Nanobody substitutions against a helical surface of TnpV

The site on the bacterial TnpV protein posed a problem of mixed chemistry. Its helices presented aromatic and aliphatic side chains among acidic and basic ones, so a binder had to cover greasy patches without burying unpaired charges. Nothing was measured: all structures and outcomes here came from structure prediction.

Target sequence: MKEKIIENGIEYVKRGDYYYPNVEVPKKRYPIGVYGRLHKEFIKEYRKGFYTSLILQGKLDEYIYEIDREAYNMLNDLISKYAEQEGVTEKLKAENQMLWVQRMNNIRSRVTDIVNSDFIFV

Starting nanobody: QVQLQESGGGLVQPGGSLRLSCAASGDDPYPFRMGWYRQSPGKQRELVATIYGSHTIEHVYSVKGRFTISRENAKNAWYLQMNSLKPEDTGVYYCHAKLIMFPDSWGQGTQVTVSS

Here is the predicted structure of the unmutated complex.
Amino acid sequence: MKEKIIENGIEYVKRGDYYYPNVEVPKKRYPIGVYGRLHKEFIKEYRKGFYTSLILQGKLDEYIYEIDREAYNMLNDLISKYAEQEGVTEKLKAENQMLWVQRMNNIRSRVTDIVNSDFIFV
Amino acid sequence: QVQLQESGGGLVQPGGSLRLSCAASGDDPYPFRMGWYRQSPGKQRELVATIYGSHTIEHVYSVKGRFTISRENAKNAWYLQMNSLKPEDTGVYYCHAKLIMFPDSWGQGTQVTVSS
């Protein structure tokens, strides 16, 4: 009896009386930020079926990473749009840096609330 | 997988109004962004409007002020209110959902015809 066989492109190794796939399941580590952690806790608490499904599929970490990445993309996109709409420009920064900072902080605060309510806590 | 179904298209005279509806169905739909695209004969599909949750983000310049996108979370639906319709608005309108870790979802399209 051979120690190893190949069937349909998959290598099998004999262990005792049985053949097992000789595959290594890679462990992936996905660094996550604040938005990823918030969304993870939200779905764990309020979307338990979906949370459990991600765990059983082995996809939780990847999903949370993608949520975290897209949350920052949404944040930056909306900040840029609101700054343009509200005249918070490089010209304003050159003329009155303190006012520019105050307006940008206000915009960031409002956009953070939007990202939380429309993307993270759903 | 999210399935999208449009409704509300049809024939309307210039200056008239239509309201398109998009209903989403399927297990655990999590759209990142929802919206409407349109395609006129011989042209590429173009963005009409998108929304993050309840916040409108983008309109094509030619429809700004005439079209309004909105969402009703309780019904898992979003809408395009089209006012002051012009013949150039004629085309097939598609609802669209952008999903995390899944391919985008598209409706089958609904015909809007603006003609005398």

Numbering ran sequentially along each chain, without an antibody scheme. Substitutions always refer to the binder, and each mutant was compared with the template, the best design up to that point.

Between the starting template and a mutant with D28I in CDR1 and Y52L, G53D and S54A in CDR2, the predicted better binder was the template. Binder D28 had formed a salt bridge with target R47, and binder Y52 had rested on target M74. The mutant had no reliable pose. Losing the bridge may have hurt, as may placing an acid near target D118.

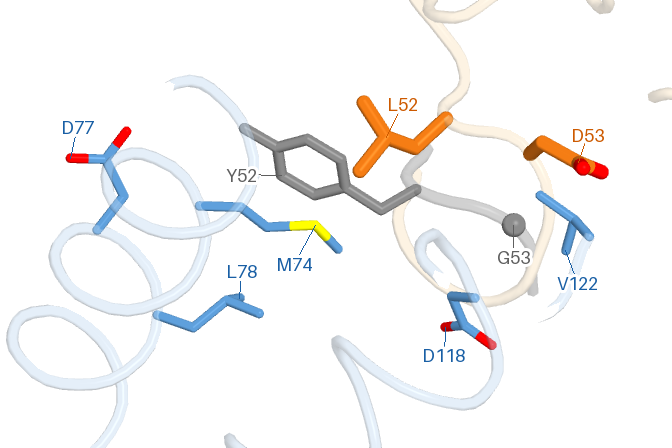
Y52L and G53D near target M74, D77, L78 and D118, with old side chains gray, new ones orange and target residues blue. In every panel, a dashed line is a polar contact in that particular model; a bond that most other predictions lack is treated as absent in the text.

With Y30R in CDR1 and H55G in CDR2, predicted affinity worsened. Binder H55 had lain against target I114 and hydrogen-bonded to D118, which a glycine side chain cannot do. The arginine replaced a ring touching target R47, possibly adding repulsion. No dependable complex emerged.

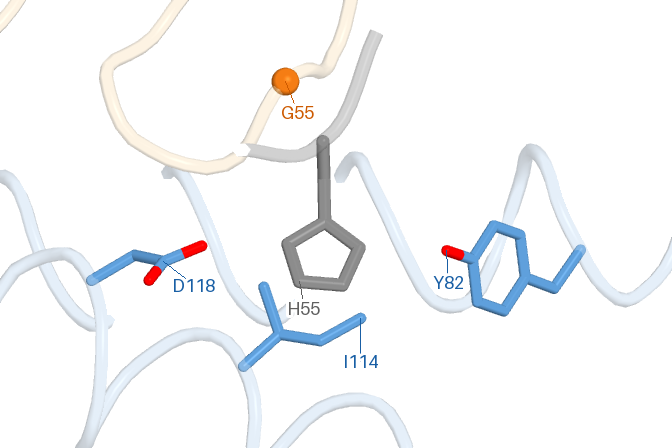
H55G near target Y82, I114 and D118.

Carrying Y30N and Y52L, the binder was about unchanged in modelled binding, and the template stayed. Asparagine only grazed target R47, while leucine kept the contact with target M74. Neither tyrosine appeared essential.

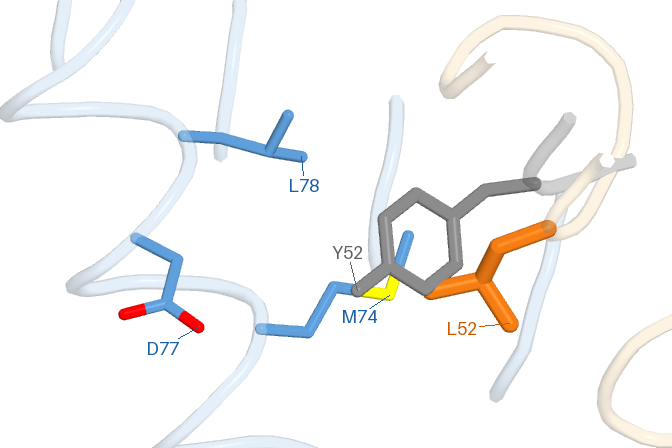
Y52L near target M74, D77 and L78.

Binding was also predicted to be about unchanged with F32Y in CDR1 and Y52F and S54F in CDR2. Binder Y32 added target M74 to its contacts with E70 and F119, and binder F52 spread onto target L78, I114, D118 and F119. Binder M101 lost target E66. The broader packing brought no net gain, and the mutant was set aside.

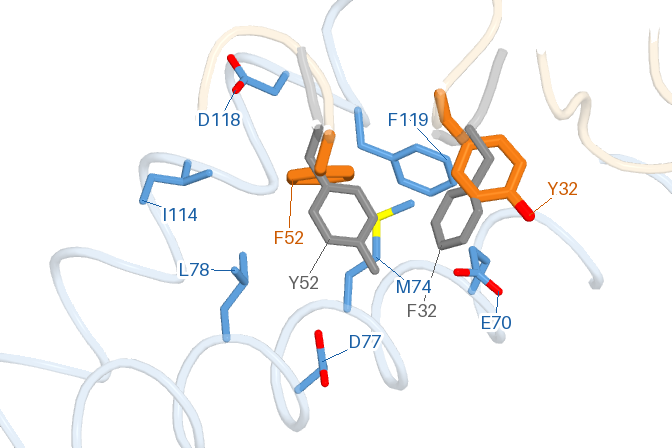
Y52F and F32Y near target E70, M74, L78 and F119.

The combination of Y30D, I57F in CDR2 and I100L in CDR3 greatly tightened the predicted hold and became the template. Binder I57 had offered a backbone hydrogen bond to target K81; in a shifted pose, phenylalanine lay across target M74, D77, L78 and K81. Binder L100 kept target Y63 and I67 but left E66, E70 and F119, and binder D30 had no lasting contact. Burial of the new ring was a plausible, though not isolated, cause.

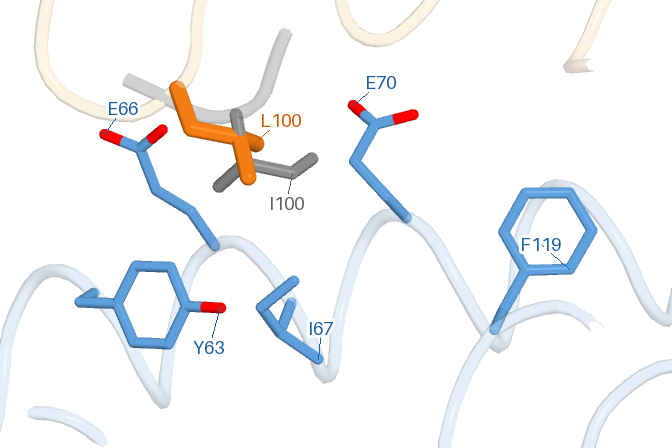
I100L near target Y63, E66, I67, E70 and F119.

Set against a mutant with F32L, H59Y in CDR2 and L99Q in CDR3, the template was predicted to bind far better. Binder F32 had contacted target E70 and F119, whereas binder H59 and L99 were peripheral. No pose could be trusted, and loss of the ring at 32 was one possible reason.

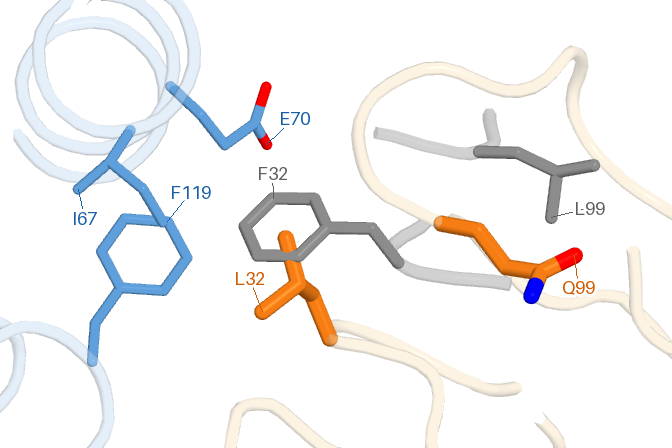
F32L and L99Q near target I67, E70 and F119.

With S54G and L100R, computed affinity improved, and both were carried forward. Binder position 54 had no stable contact before or after. The arginine gave up target I67, lay against F50 and Y63, and hydrogen-bonded to Y63. Its long chain and flat, polar tip may have suited these rings. Binder F32 picked up target I67, and binder Y52 gained hydrogen bonds to the target backbone.

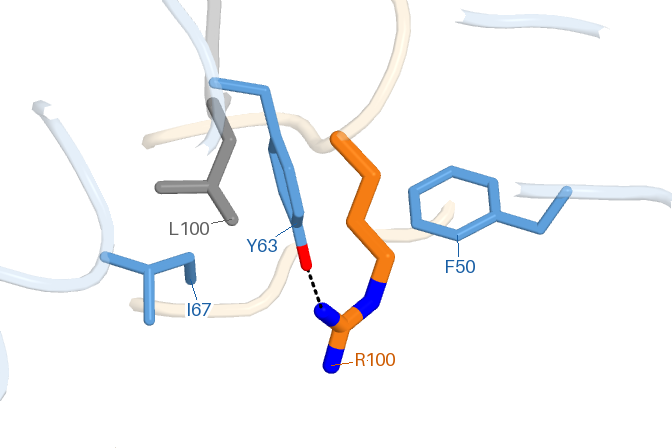
L100R near target F50, Y63 and I67, with the old binder laid onto the new pose.

Carrying F32Y, H55G, F57T and the CDR3 substitution M101R, the binder was severely impaired in predicted binding and had no credible pose. Binder H55 and F57 had both covered target L78, and binder M101 had sat on target F50 and L54. Smaller or charged replacements probably served these hydrophobic patches poorly.

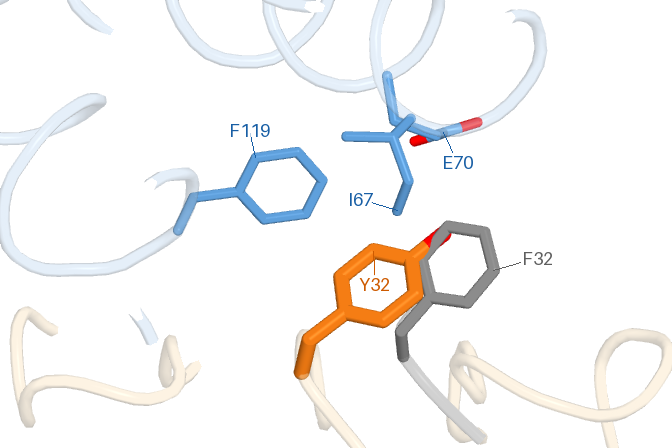
F32Y near target I67, E70 and F119.

Binding was expected to be much weaker with F32D and F57Y, and no convincing complex formed. Aspartate replaced a ring lying on target I67, E70 and F119, plausibly forfeiting packing while bringing like charges together. The effect of the added hydroxyl at 57 could not be separated.

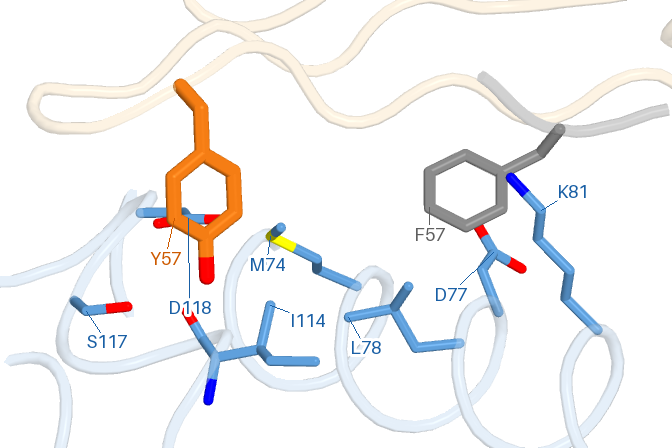
F57Y near target M74, D77, L78 and K81, with the mutant laid onto the template's pose.

Introducing T50D, Y52P and F57L in CDR2 with R100Y greatly loosened the modelled hold. Binder T50 had made no regular contact, but the others had engaged target M74, L78 and Y63, respectively. Proline might have distorted the loop, though without a reliable pose no single cause stood out.

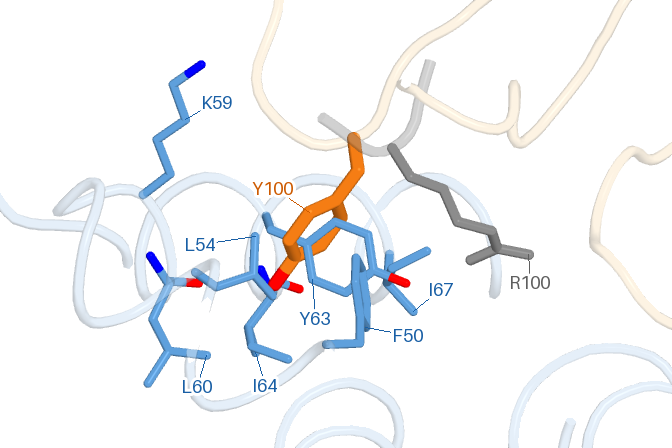
R100Y near target F50, L54 and Y63, with the mutant laid onto the template's pose.

Of the template and a mutant with Y52L, T56A and E58V in CDR2 plus M101L, the mutant was the better predicted binder and became the template. Binder L52 gave up the tyrosine's hydrogen bonds but lay on target E70, M74 and F119, while binder L101 kept target F50 and L54. Binder A56 lost a backbone hydrogen bond to target K81, and binder position 58 stayed uninvolved. Salt bridges to target E70 and E84 also disappeared, so the contacts did not readily explain the gain.

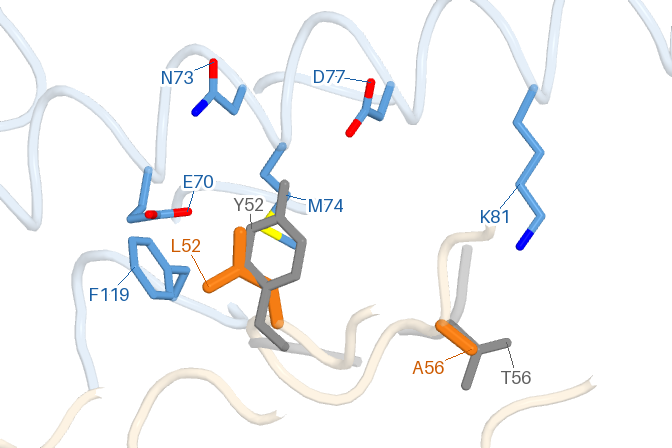
Y52L and T56A near target E70, M74, K81 and F119.

With P31I in CDR1 and G53R, predicted affinity fell sharply, leaving no dependable pose. Binder P31 had made no lasting contact, and binder G53 had only brushed target M74, D118 and F119. Arginine may have lacked room, or either substitution may have altered a loop's shape.

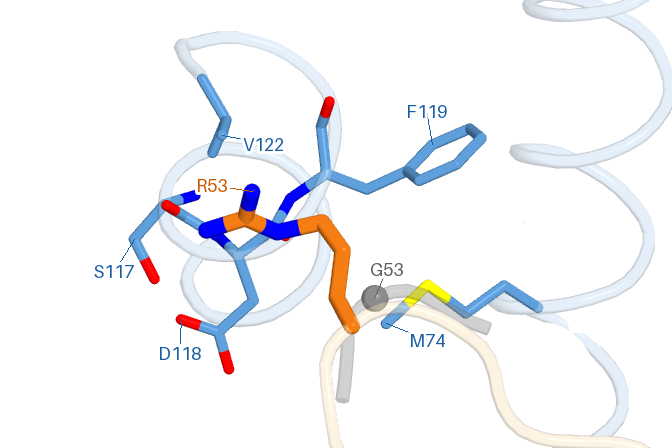
G53R near target M74, D118 and F119, with the mutant laid onto the template's pose.

Carrying G53R and F57T, the binder was heavily impaired in computed binding and again could not be placed reliably. Besides any crowding at 53, threonine was probably too short to cover target M74, D77 and L78 as the ring had.

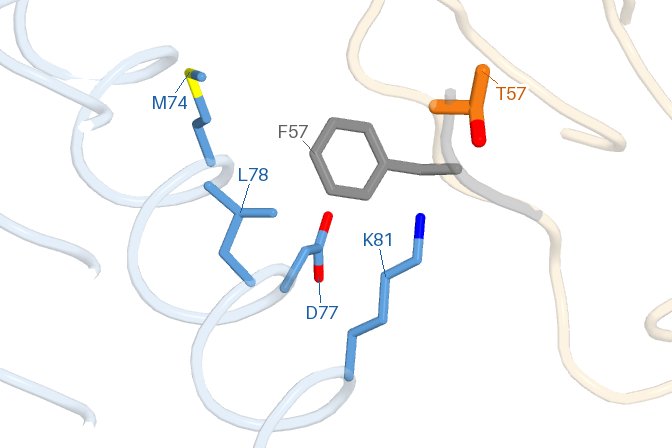
F57T near target M74, D77, L78 and K81, with the mutant laid onto the template's pose.

Predicted binding was far poorer with F32W and the CDR3 substitutions K98S, L101Y and P103A. Serine removed binder K98's salt bridge to target E66. Larger rings may have overfilled the spaces against target Y63, I67 and F119 at 32, and F50 and L54 at 101. No trustworthy pose was available to check this.

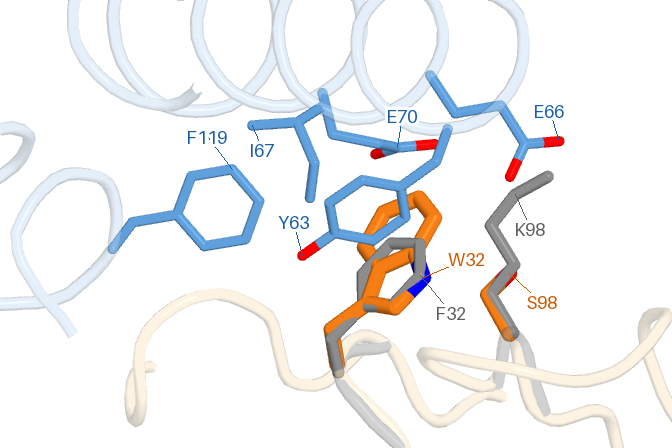
F32W and K98S near target Y63, E66, I67, E70 and F119, with the mutant laid onto the template's pose.

Pairing R33H in CDR1 with L101N made the predicted hold much looser. Binder R33 had formed a salt bridge with target E70; in a different pose, histidine touched target D118 instead. Asparagine lost the leucine's contacts with target F50 and L54. Losing an electrostatic and a hydrophobic anchor together may have let the binder move.

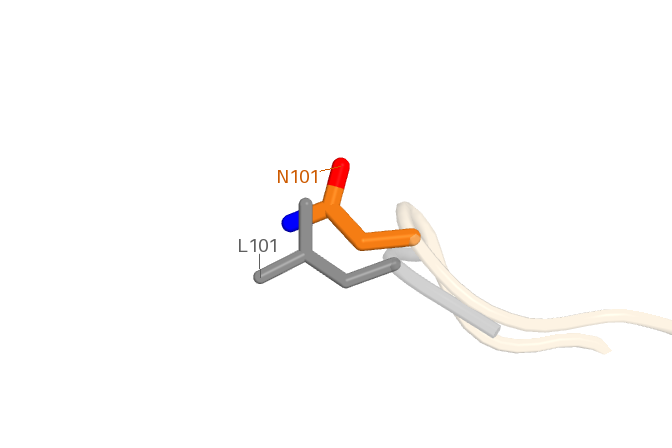
L101N, with the old binder laid onto the new pose and no target residue close enough to draw.

Compared with a mutant bearing F32Y, G53S, R100F and L101R, the template was by far the better predicted binder. In another pose, binder Y32 moved to target I114 and D118, binder S53 met target L78, and binder F100 met target Y82. Binder R101 found no stable partner. Neither CDR3 position still covered target F50, and the new contacts apparently did not compensate.

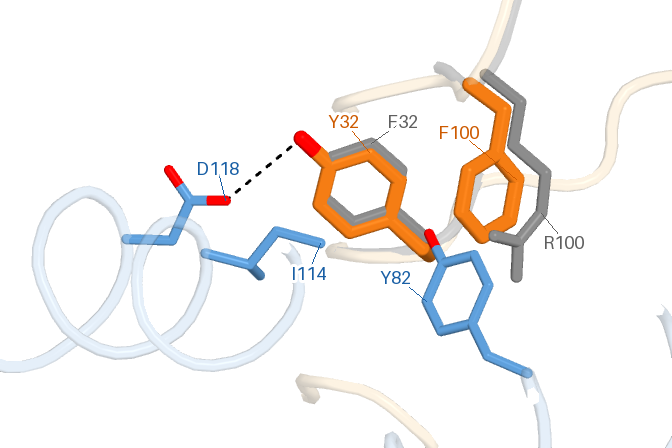
F32Y and R100F near target Y82, I114 and D118, with the old binder laid onto the new pose.

With F57E and P103F, modelled affinity worsened greatly and no pose was convincing. Glutamate replaced a ring on target M74 and L78 with a charge beside target D77, a likely mismatch. Binder P103 had only skimmed target K59 but may have shaped CDR3.

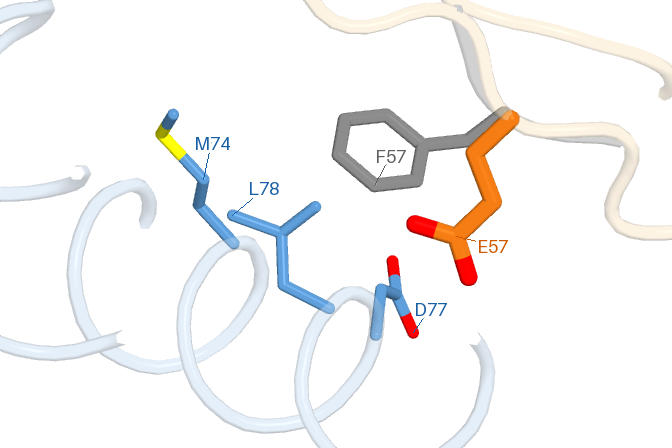
F57E near target M74, D77 and L78, with the mutant laid onto the template's pose.

The best design overall carried Y30D, Y52L, S54G, T56A, I57F, E58V, I100R and M101L. It had a confidently modelled interface and was predicted to bind far better than the starting nanobody.

Final sequence: QVQLQESGGGLVQPGGSLRLSCAASGDDPDPFRMGWYRQSPGKQRELVATILGGHAFVHVYSVKGRFTISRENAKNAWYLQMNSLKPEDTGVYYCHAKLRLFPDSWGQGTQVTVSS

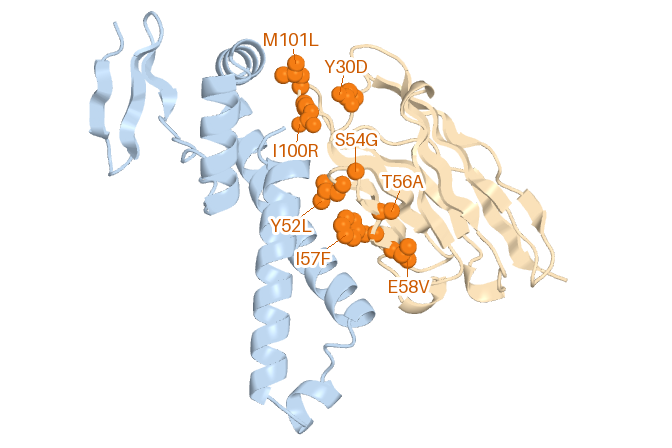
The final complex, with the target pale blue, the binder pale orange and side chains that differ from the start as orange spheres.

The predictions favored hydrophobic cover along the helices, supported by a few polar anchors. Binder F57 covered target M74 and L78, and binder L52 lay on M74 and F119, where aromatic side chains were also tolerated. Binder F32 met target Y63, I67 and F119. In CDR3, leucine or methionine at 101 suited target F50 and L54, while arginine at 100 combined packing with a hydrogen bond to target Y63. Binder H55 hydrogen-bonded to target D118, and basic side chains at 33 and 98 paired with target E70 and E66.

The predictions disfavored mutants that replaced binder F57 or G53, removed H55, put an acid at 32, or placed polar or aromatic side chains at 101. Tyrosine at 32 was tolerated only in an early mutant, before the pose shifted. Because every substitution came with others, these preferences remained inferences from combinations.